# Side-chain changes in a minibinder against ribosomal protein cS23

The minibinder covered a surface of the eukaryotic small ribosomal subunit protein cS23 formed mainly by strands and their neighbouring loops. Leucine and aromatic side chains made up a hydrophobic patch there, bordered by charged residues. All structures and effects on binding were computed, not measured, and may be mistaken.

Target sequence: MKQYKIKVLWLRNNIAIAVDRLIGDSLFPMTYYYFWPRTDAWEQLKIELDSQPGLFAKDKVVILNQVTRIIDYWQENKKSVFPNLSELQSHFPDLICSGCY

Starting binder sequence: QNRLIRRLRRLLERHGIEEILSEEQFKFFIDVVSELINASVDGLSIEEAAEVLASLAQQAAREAGDLDTQSEDIEALISFFEDVIREREENQ

Predicted starting complex, target first:
Amino acid sequence: MKQYKIKVLWLRNNIAIAVDRLIGDSLFPMTYYYFWPRTDAWEQLKIELDSQPGLFAKDKVVILNQVTRIIDYWQENKKSVFPNLSELQSHFPDLICSGCY
Amino acid sequence: QNRLIRRLRRLLERHGIEEILSEEQFKFFIDVVSELINASVDGLSIEEAAEVLASLAQQAAREAGDLDTQSEDIEALISFFEDVIREREENQ
Repeated sequence: MKQYKIKVLWLRNNIAIAVDRLIGDSLFPMTYYYFWPRTDAWEQLKIELDSQPGLFAKDKVVILNQVTRIIDYWQENKKSVFPNLSELQSHFPDLICSGCY
Repeated sequence: QNRLIRRLRRLLERHGIEEILSEEQFKFFIDVVSELINASVDGLSIEEAAEVLASLAQQAAREAGDLDTQSEDIEALISFFEDVIREREENQ
């Protein structure tokens, strides 16, 4: 019954975050990817999600709270050895995670 | 890798994108494209890579203040990326 998926691309100097709409088993783009810290990805996602018809207000809050946790996790781990995708996926089981390792 | 950088630079020059990007923006663009190619080899789909490339092009257009370069330049960039990935798969 979840209507969205959060996608993360883990890069060396940035993290890119996007949100897709989930309809049945299919994903459809809802937002662009936004690159933190190159831009304020949280604010850009908030603006774009606020413009989405049919997205419940409680889902927007849940998405943005998760984005905060994702950015904090990236910030805490960027100065050490990059976590592998398995560690990222285990920490955030509902995400679609990609990246270079 | 030098061959990839030369091909991408020529593509961007043909579509006028290099003229609107600062040196720092161009380097960021190249770095992300290079990582996308590696990530696509490791399982990122072509469709997902296309979304990331479209997002890069949109960000570059906003930073440069030139909104006229968005759709055709994005399509050219996606096609270039598809060709690079196809070449890597054929050489495996």

The 92-residue binder met this surface with helices 2 and 3 and the loop between them. Each mutant was made from, and compared with, the parent sequence, meaning the best design up to that point. All changes were in the binder.

## Helices 2 and 3 along the target surface

Following Glu48 to Gln, Leu56 to Ala and Glu63 to Lys, the complex was predicted to be far less stable. In the parent, Glu48 and Glu63 formed salt bridges with target Lys7 and Arg38, respectively, while Leu56 rested against target Phe35. The mutant could not be placed reliably on the target. Removing the acids, bringing a positive charge toward Arg38 and shortening a hydrophobic side chain could each have contributed.

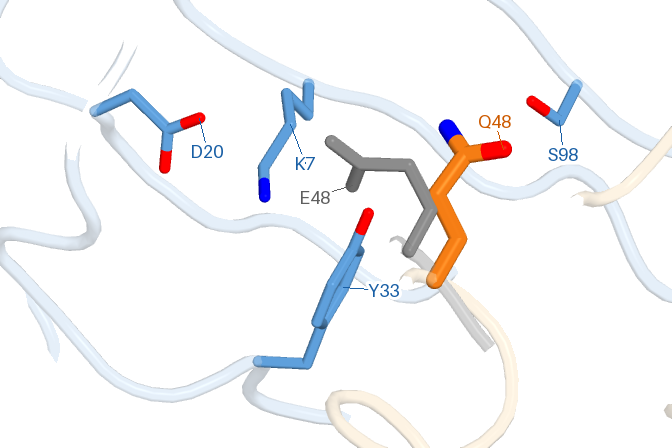
Glu48 to Gln beside target Lys7, Asp20, Tyr33 and Ser98, with the old side chain in gray, the new one in orange and target residues in blue. These views use one predicted model apiece and draw its polar contacts as dashes; the text counts only contacts that most of the models share.

The mutant combining Glu51 to Pro, Ser55 to Ala and Glu63 to Asn was predicted to have sharply lower affinity. Glu51 had paired with target Lys7, Ser55 had hydrogen-bonded to the backbone of target Tyr33, and Glu63 had paired with target Arg38. No dependable binding geometry emerged. None of the new side chains could reproduce those bonds, and proline may also have distorted helix 3.

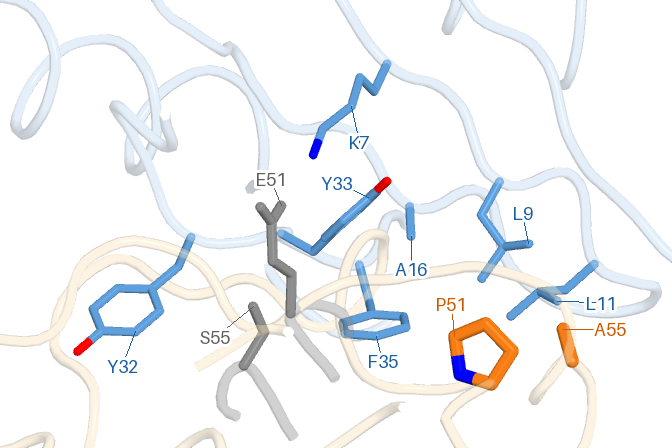
Glu51 to Pro and Ser55 to Ala, overlaid on the parent pose near target Lys7, Tyr32, Tyr33 and Phe35.

With Gln25 to Arg and Phe28 to His, the binder was expected to grip the target far more weakly. Phe28 had lain against target Asn14, Phe35 and Arg38, whereas Gln25 only grazed Arg38. The mutant's position was uncertain, but a smaller, more polar ring and a positive charge near the target arginine were both plausible liabilities.

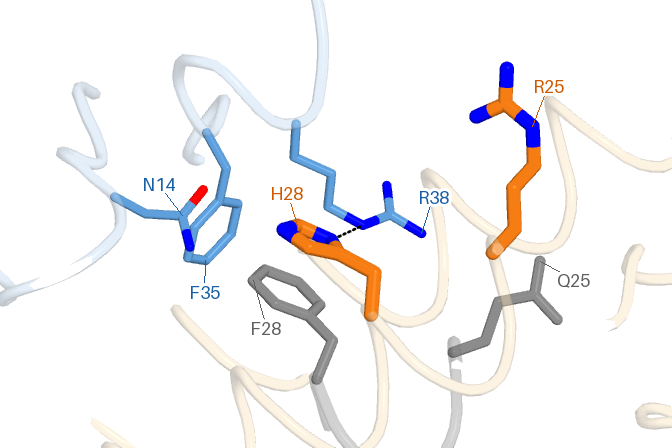
Phe28 to His and Gln25 to Arg with target Asn14, Phe35 and Arg38.

Modelling Glu51 to Arg and Val52 to Ile suggested essentially unchanged binding, and the parent sequence was kept. Glu51 had been attracted to target Lys7 while lying near the like charge of target Asp20. Arginine reversed this arrangement, pairing with Asp20 while lying near Lys7, and added a hydrogen bond to the backbone of target Thr31. Ile52 contacted target Leu9 and Tyr33 as valine had. The electrostatic gains and losses may have roughly cancelled.

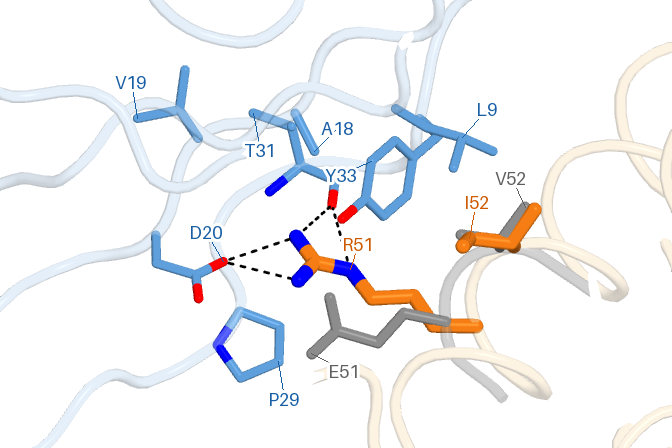
Glu51 to Arg and Val52 to Ile with target Leu9, Asp20, Pro29, Thr31 and Tyr33.

Following Glu35 to Asp and Glu63 to Leu, the modelled complex was less stable. The shorter Asp35 still touched target Leu11 but no longer formed a salt bridge with target Arg12. Leu63 gave up the bridge to target Arg38 and found no lasting partner. Ion pairs with these loop arginines therefore appeared useful, although their separate contributions were unresolved.

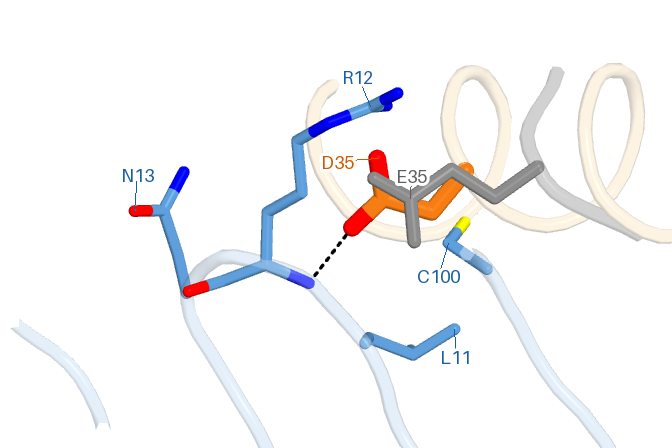
Glu35 to Asp with target Leu11, Arg12, Asn13 and Cys100.

The combination of Glu51 to Asp, Val52 to Leu and Arg62 to His was computed to lower affinity greatly, and it yielded no trustworthy arrangement of the complex. Aspartate may have been too short to reach target Lys7, and leucine, which branches differently from valine, may have fitted poorly against target Leu9 and Tyr33. Arg62 had made only a glancing contact with target Tyr34.

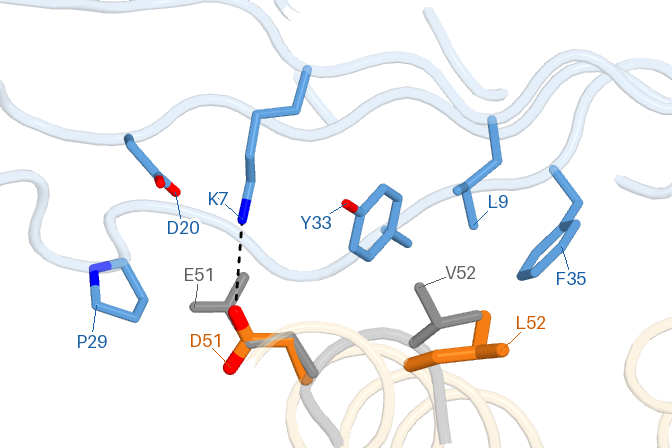
Glu51 to Asp and Val52 to Leu with target Lys7, Leu9, Asp20 and Tyr33.

With Leu56 to Phe and Gln58 to Leu, the binder's predicted hold on the target was much weaker. Leu56 had contacted target Phe35, and Gln58 had lain against target Tyr32. Although both replacements were hydrophobic, the mutant had no well-defined placement. One possibility was that the space beside Phe35 could not accept a rigid aromatic ring.

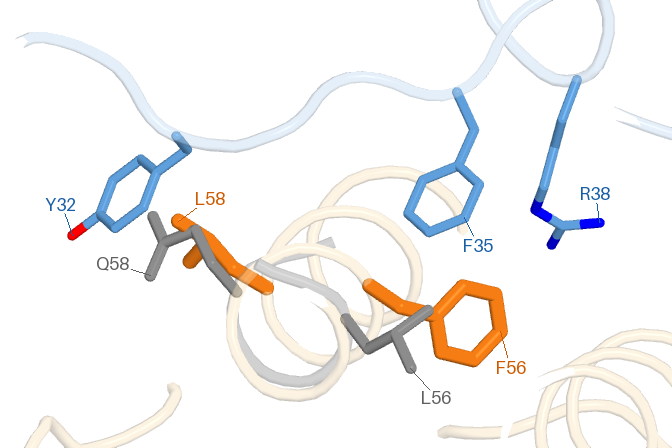
Leu56 to Phe and Gln58 to Leu with target Tyr32, Phe35 and Arg38.

Calculations on Glu48 to Pro, Val52 to Ile and Ser55 to Glu suggested far poorer binding and left the bound geometry unresolved. Proline could not keep the bonds from Glu48 to target Lys7 and Tyr33. Glutamate put a long, charged side chain where the small Ser55 had approached the target backbone. These were likelier causes than Ile52, which had been tolerated alongside Arg51.

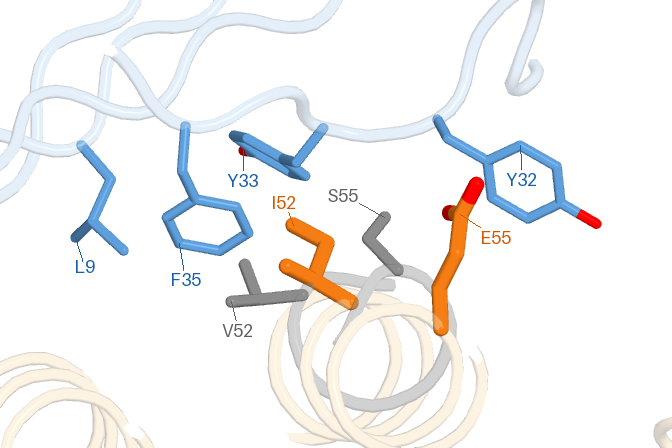
Ser55 to Glu and Val52 to Ile, overlaid on the parent pose near target Leu9, Tyr32, Tyr33 and Phe35.

Following Gln25 to Gly and Leu56 to Phe, the computed stability of the complex fell steeply, and no reliable contacts could be assigned. Gln25 had made little contact with the target, so crowding of target Phe35 by the new ring was again a possible cause. Glycine could also have loosened helix 2. The starting design remained the parent sequence.

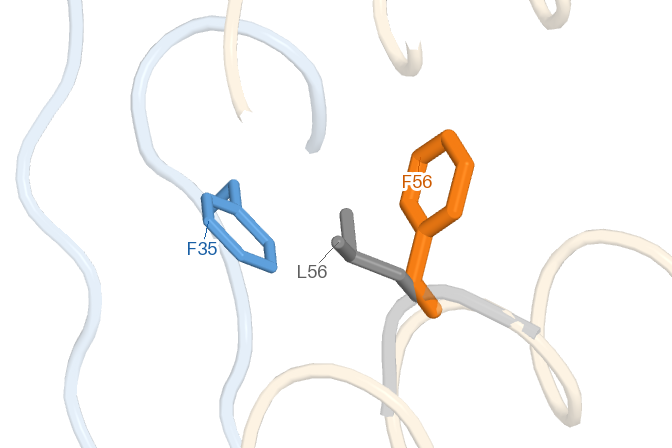
Leu56 to Phe with target Phe35.

## The connecting loop and the adjoining helix 3

The mutant carrying Ala39 to Ile, Ala50 to Arg and Ile78 to Arg was predicted to have much higher affinity and became the parent sequence. Ala39 had lacked a consistent partner, whereas Ile39 reached target Gly99, where the absence of a side chain allows close approach to the backbone. Binder Asp31 gained a hydrogen bond to target Asn13, and binder Glu35 and Leu44 settled against target Arg12 and Leu9, respectively. Binder Phe28 lost contact with target Asn14.

Positions 50 and 78 had no persistent target contact before or after. Ile39 thus offered the most direct explanation, but the arginines may have acted through the binder's own fold.

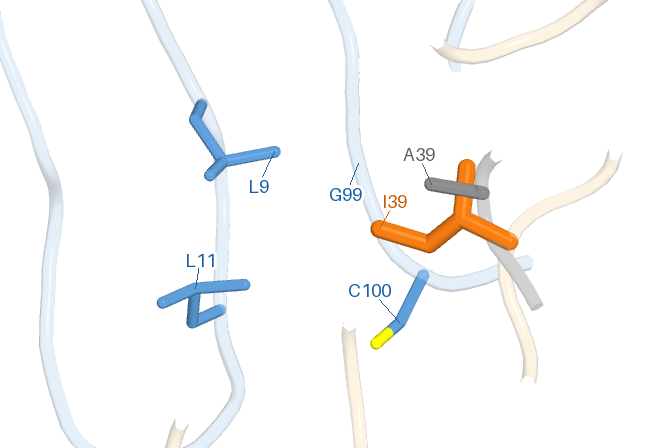
Ala39 to Ile with target Leu9, Leu11, Gly99 and Cys100.

With Leu36 to Phe and Ile39 to Leu, the binder was predicted to grip far less well. Leu39 touched target Cys100 as well as Gly99, but Phe36 lost the marginal contact that leucine had made with target Leu9. The bond from binder Asp31 to target Asn13 also disappeared, although binder Glu48 gained bonds to target Lys7 and Tyr33. The altered shapes may have shifted how helix 2 sat on the target.

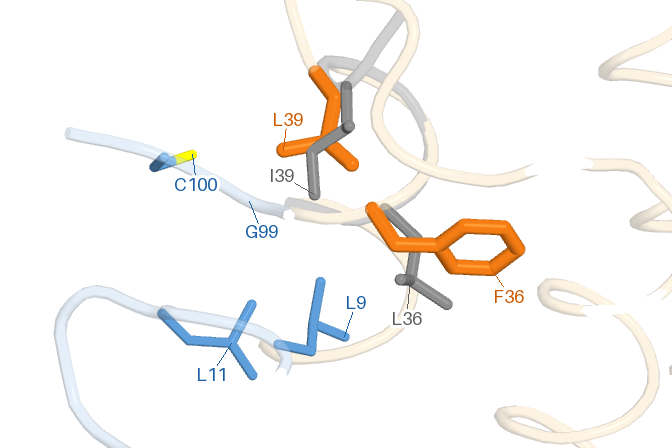
Ile39 to Leu and Leu36 to Phe with target Leu9, Leu11, Gly99 and Cys100.

Modelling Arg14 to Lys and Gln58 to Val suggested about the same binding, and neither change was kept. Position 14, in helix 1, did not engage the target, and Val58 lay against target Tyr32 as glutamine had. Binder Ser55 lost its contact with that tyrosine, while binder Glu48 gained a salt bridge to target Lys7. The amide at position 58 appeared dispensable.

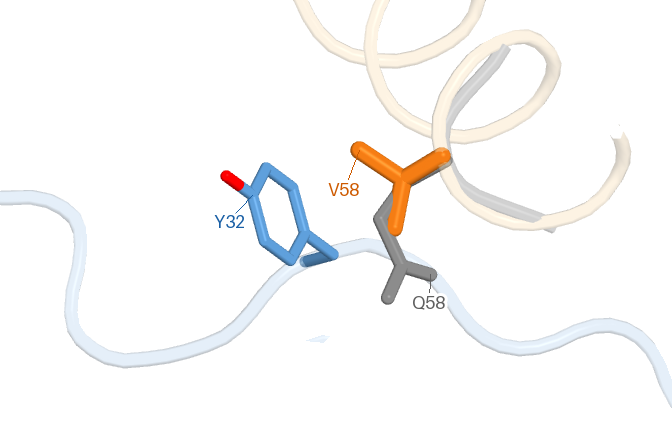
Gln58 to Val with target Tyr32.

Following Ile46 to Asp and Gln58 to Val, the complex was predicted to be about equally stable, and the parent sequence was retained. Neither side chain at position 46 made sustained contact with the target. Val58 again met target Tyr32, with the same shifts at binder Glu48 and Ser55, supporting the inference that a small nonpolar side chain was enough beside this ring.

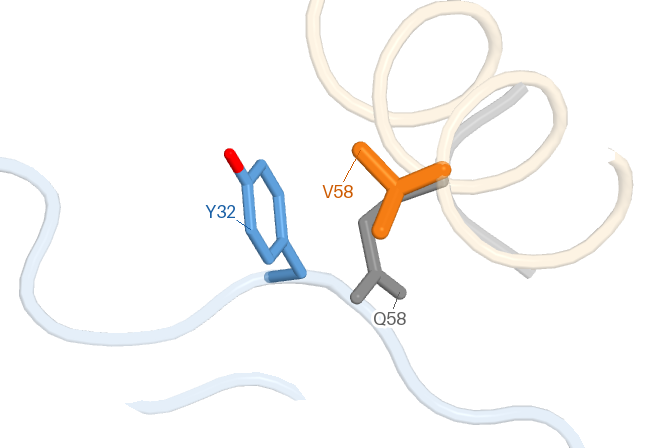
Gln58 to Val beside target Tyr32.

The pair Gly43 to Asp and Glu51 to Arg was computed to enhance affinity, and both changes entered the parent sequence. Asp43 kept glycine's backbone hydrogen bond to target Ser98, added packing against that residue and bonded to the backbone of target Gly99. Arg51 exchanged a salt bridge with target Lys7 for one with target Asp20. It also lay along target Pro29 and Tyr33 and hydrogen-bonded to the backbone of target Val19 and Thr31, a setting suited to its long chain and hydrogen-donating tip.

Arg51 sat near the like charge of Lys7, but binder Glu48 gained a salt bridge to that lysine. Binder Leu44 and Val52 lost contacts with target Leu9 and Phe35, respectively. Because Arg51 had brought no predicted gain alongside Ile52, the improvement may have depended on Asp43 or on the altered parent.

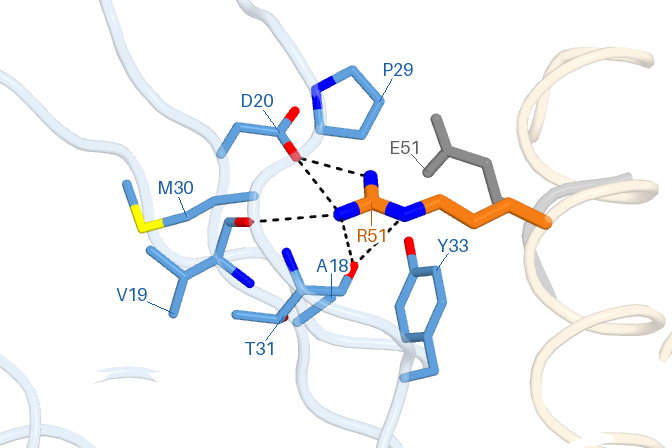
Glu51 to Arg with target Val19, Asp20, Pro29, Thr31 and Tyr33.

With Leu44 to Trp and Arg51 to Tyr, the modelled grip on the target was far weaker. Tyr51 packed broadly, including against target Pro29 and Tyr33, but offered target Asp20 a hydrogen bond in place of a salt bridge. Trp44 only brushed target Leu9 and Ser98, where leucine had sat against the serine. Binder Asp43 lost its hold on Ser98, and binder Asp31 its bond to target Asn13. The bulky tryptophan may have displaced the loop, compounding the loss of the ion pair.

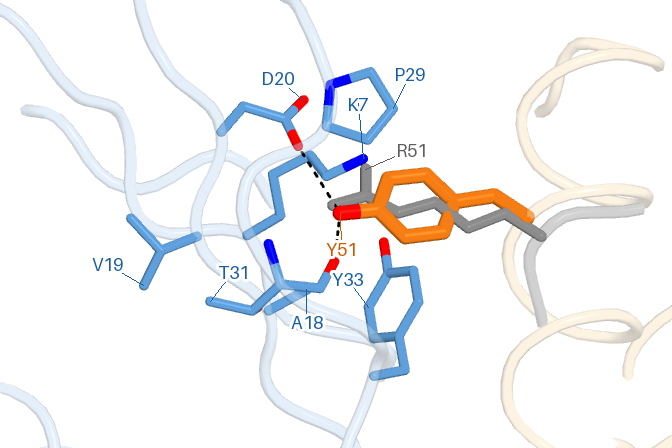
Arg51 to Tyr with target Lys7, Asp20, Pro29, Thr31 and Tyr33.

Calculations on Asp43 to Gln, Ala64 to Val and Asp73 to Ile suggested little difference in binding, and the changes were not carried forward. Gln43 preserved the hydrogen bonds to target Ser98 and Gly99 and reached target Leu85, while positions 64 and 73 stayed out of steady contact. Binder Gln25 and Phe28 gained contacts with target Arg38 and Asn14, respectively, without evident benefit. Hydrogen bonding seemed to matter more than charge at position 43.

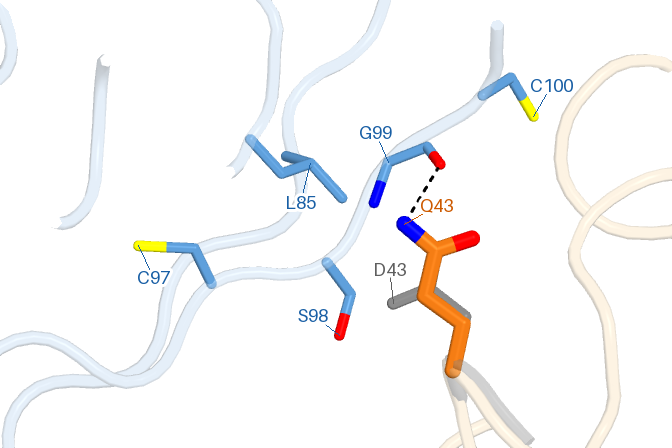
Asp43 to Gln with target Leu85, Cys97, Ser98, Gly99 and Cys100.

## The surface around target Phe35

Following Glu24 to Arg, Phe28 to Val and Val32 to Tyr, the complex was expected to be much less stable. Glu24 and Phe28 had both rested against target Arg38, but Arg24 lost that contact and Val28 scarcely reached it. Tyr32 kept valine's contact with target Phe35 and hydrogen-bonded to Arg38, but left target Leu11. Binder Asp31 switched from target Asn13 to Arg38, and binder Glu35 lost its bond to the backbone of target Arg12. The new contacts along helix 2 apparently did not make up for the original fit.

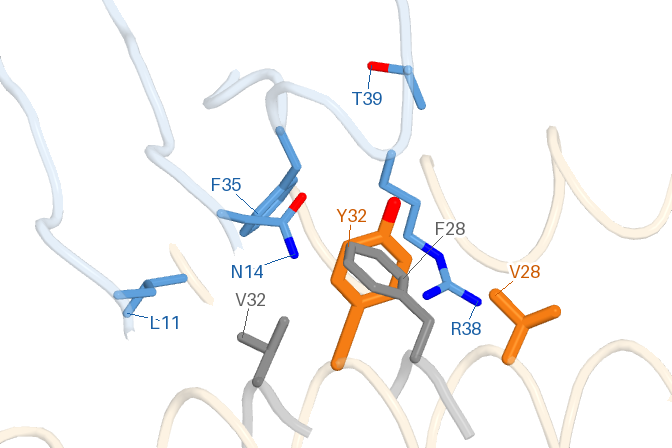
Val32 to Tyr and Phe28 to Val with target Leu11, Asn14, Phe35 and Arg38.

The mutant with Val52 to Arg and Leu56 to Phe was predicted to lose much of its affinity and could not be positioned with confidence. Val52 and Leu56 had together covered target Leu9, Tyr33 and Phe35. Burying a charge on this hydrophobic patch would be costly, and both replacements may have been too large for it.

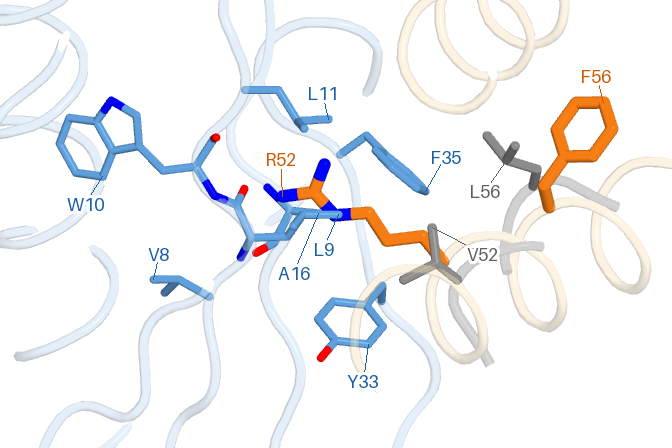
Val52 to Arg and Leu56 to Phe, overlaid on the parent pose near target Leu9, Leu11, Tyr33 and Phe35.

With Asp31 to Gln, Leu56 to Tyr and Gln58 to Glu, the binder was computed to hold the target far less firmly. Gln31 lost the hydrogen bond to target Asn13, and Tyr56, although larger than leucine, only skimmed target Phe35. Glu58 stayed against target Tyr32. Binder Val32 lost contact with target Leu11, while binder Phe28 and Val52 gained contacts with target Asn14 and Phe35, respectively. The lost bond and a poorly seated ring were plausible causes.

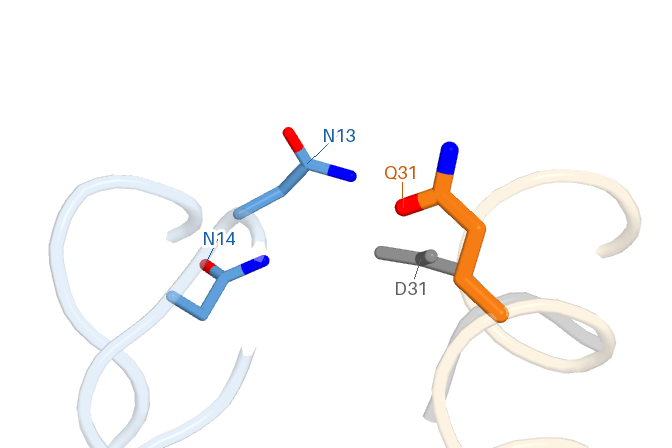
Asp31 to Gln with target Asn13 and Asn14.

## The interface as a whole

The best design carried Ala39 to Ile, Gly43 to Asp, Ala50 to Arg, Glu51 to Arg and Ile78 to Arg. It was predicted to bind far better than the starting design, and its interface was modelled with confidence.

Final binder sequence: QNRLIRRLRRLLERHGIEEILSEEQFKFFIDVVSELINISVDDLSIEEARRVLASLAQQAAREAGDLDTQSEDIEALRSFFEDVIREREENQ

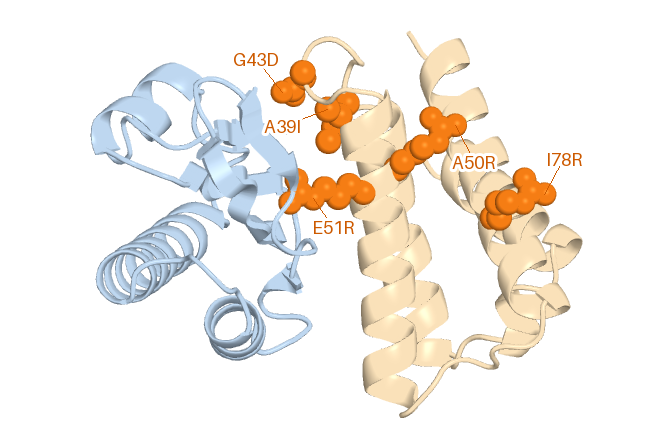
The final complex, with the target in pale blue, the binder in pale orange and side chains that differ from the start as orange spheres.

Every mutant combined several changes, so the preferences of individual positions remained inferences. Over the hydrophobic patch of target Leu9, Leu11, Tyr33 and Phe35, the predictions favored binder Phe28, Val32, Leu56 and valine or isoleucine at position 52, with the small Ser55 bonding to the target backbone. In the binder loop, they favored Ile39 against target Gly99, a hydrogen-bonding side chain at position 43 and Leu44 beside target Ser98.

Around the patch, the predictions favored binder Glu48 opposite target Lys7, Glu63 opposite target Arg38, Glu35 beside target Arg12 and Asp31 bonded to target Asn13. Binder Arg51 suited target Asp20 and the nearby backbone, at least alongside the loop changes, and position 58 accepted glutamine or valine. The predictions disfavored mutants with proline in helix 3, a smaller residue at position 28, a charge at 52 or 55, no acid at 63, or an aromatic ring at 32, 36, 44, 51 or, most consistently, 56.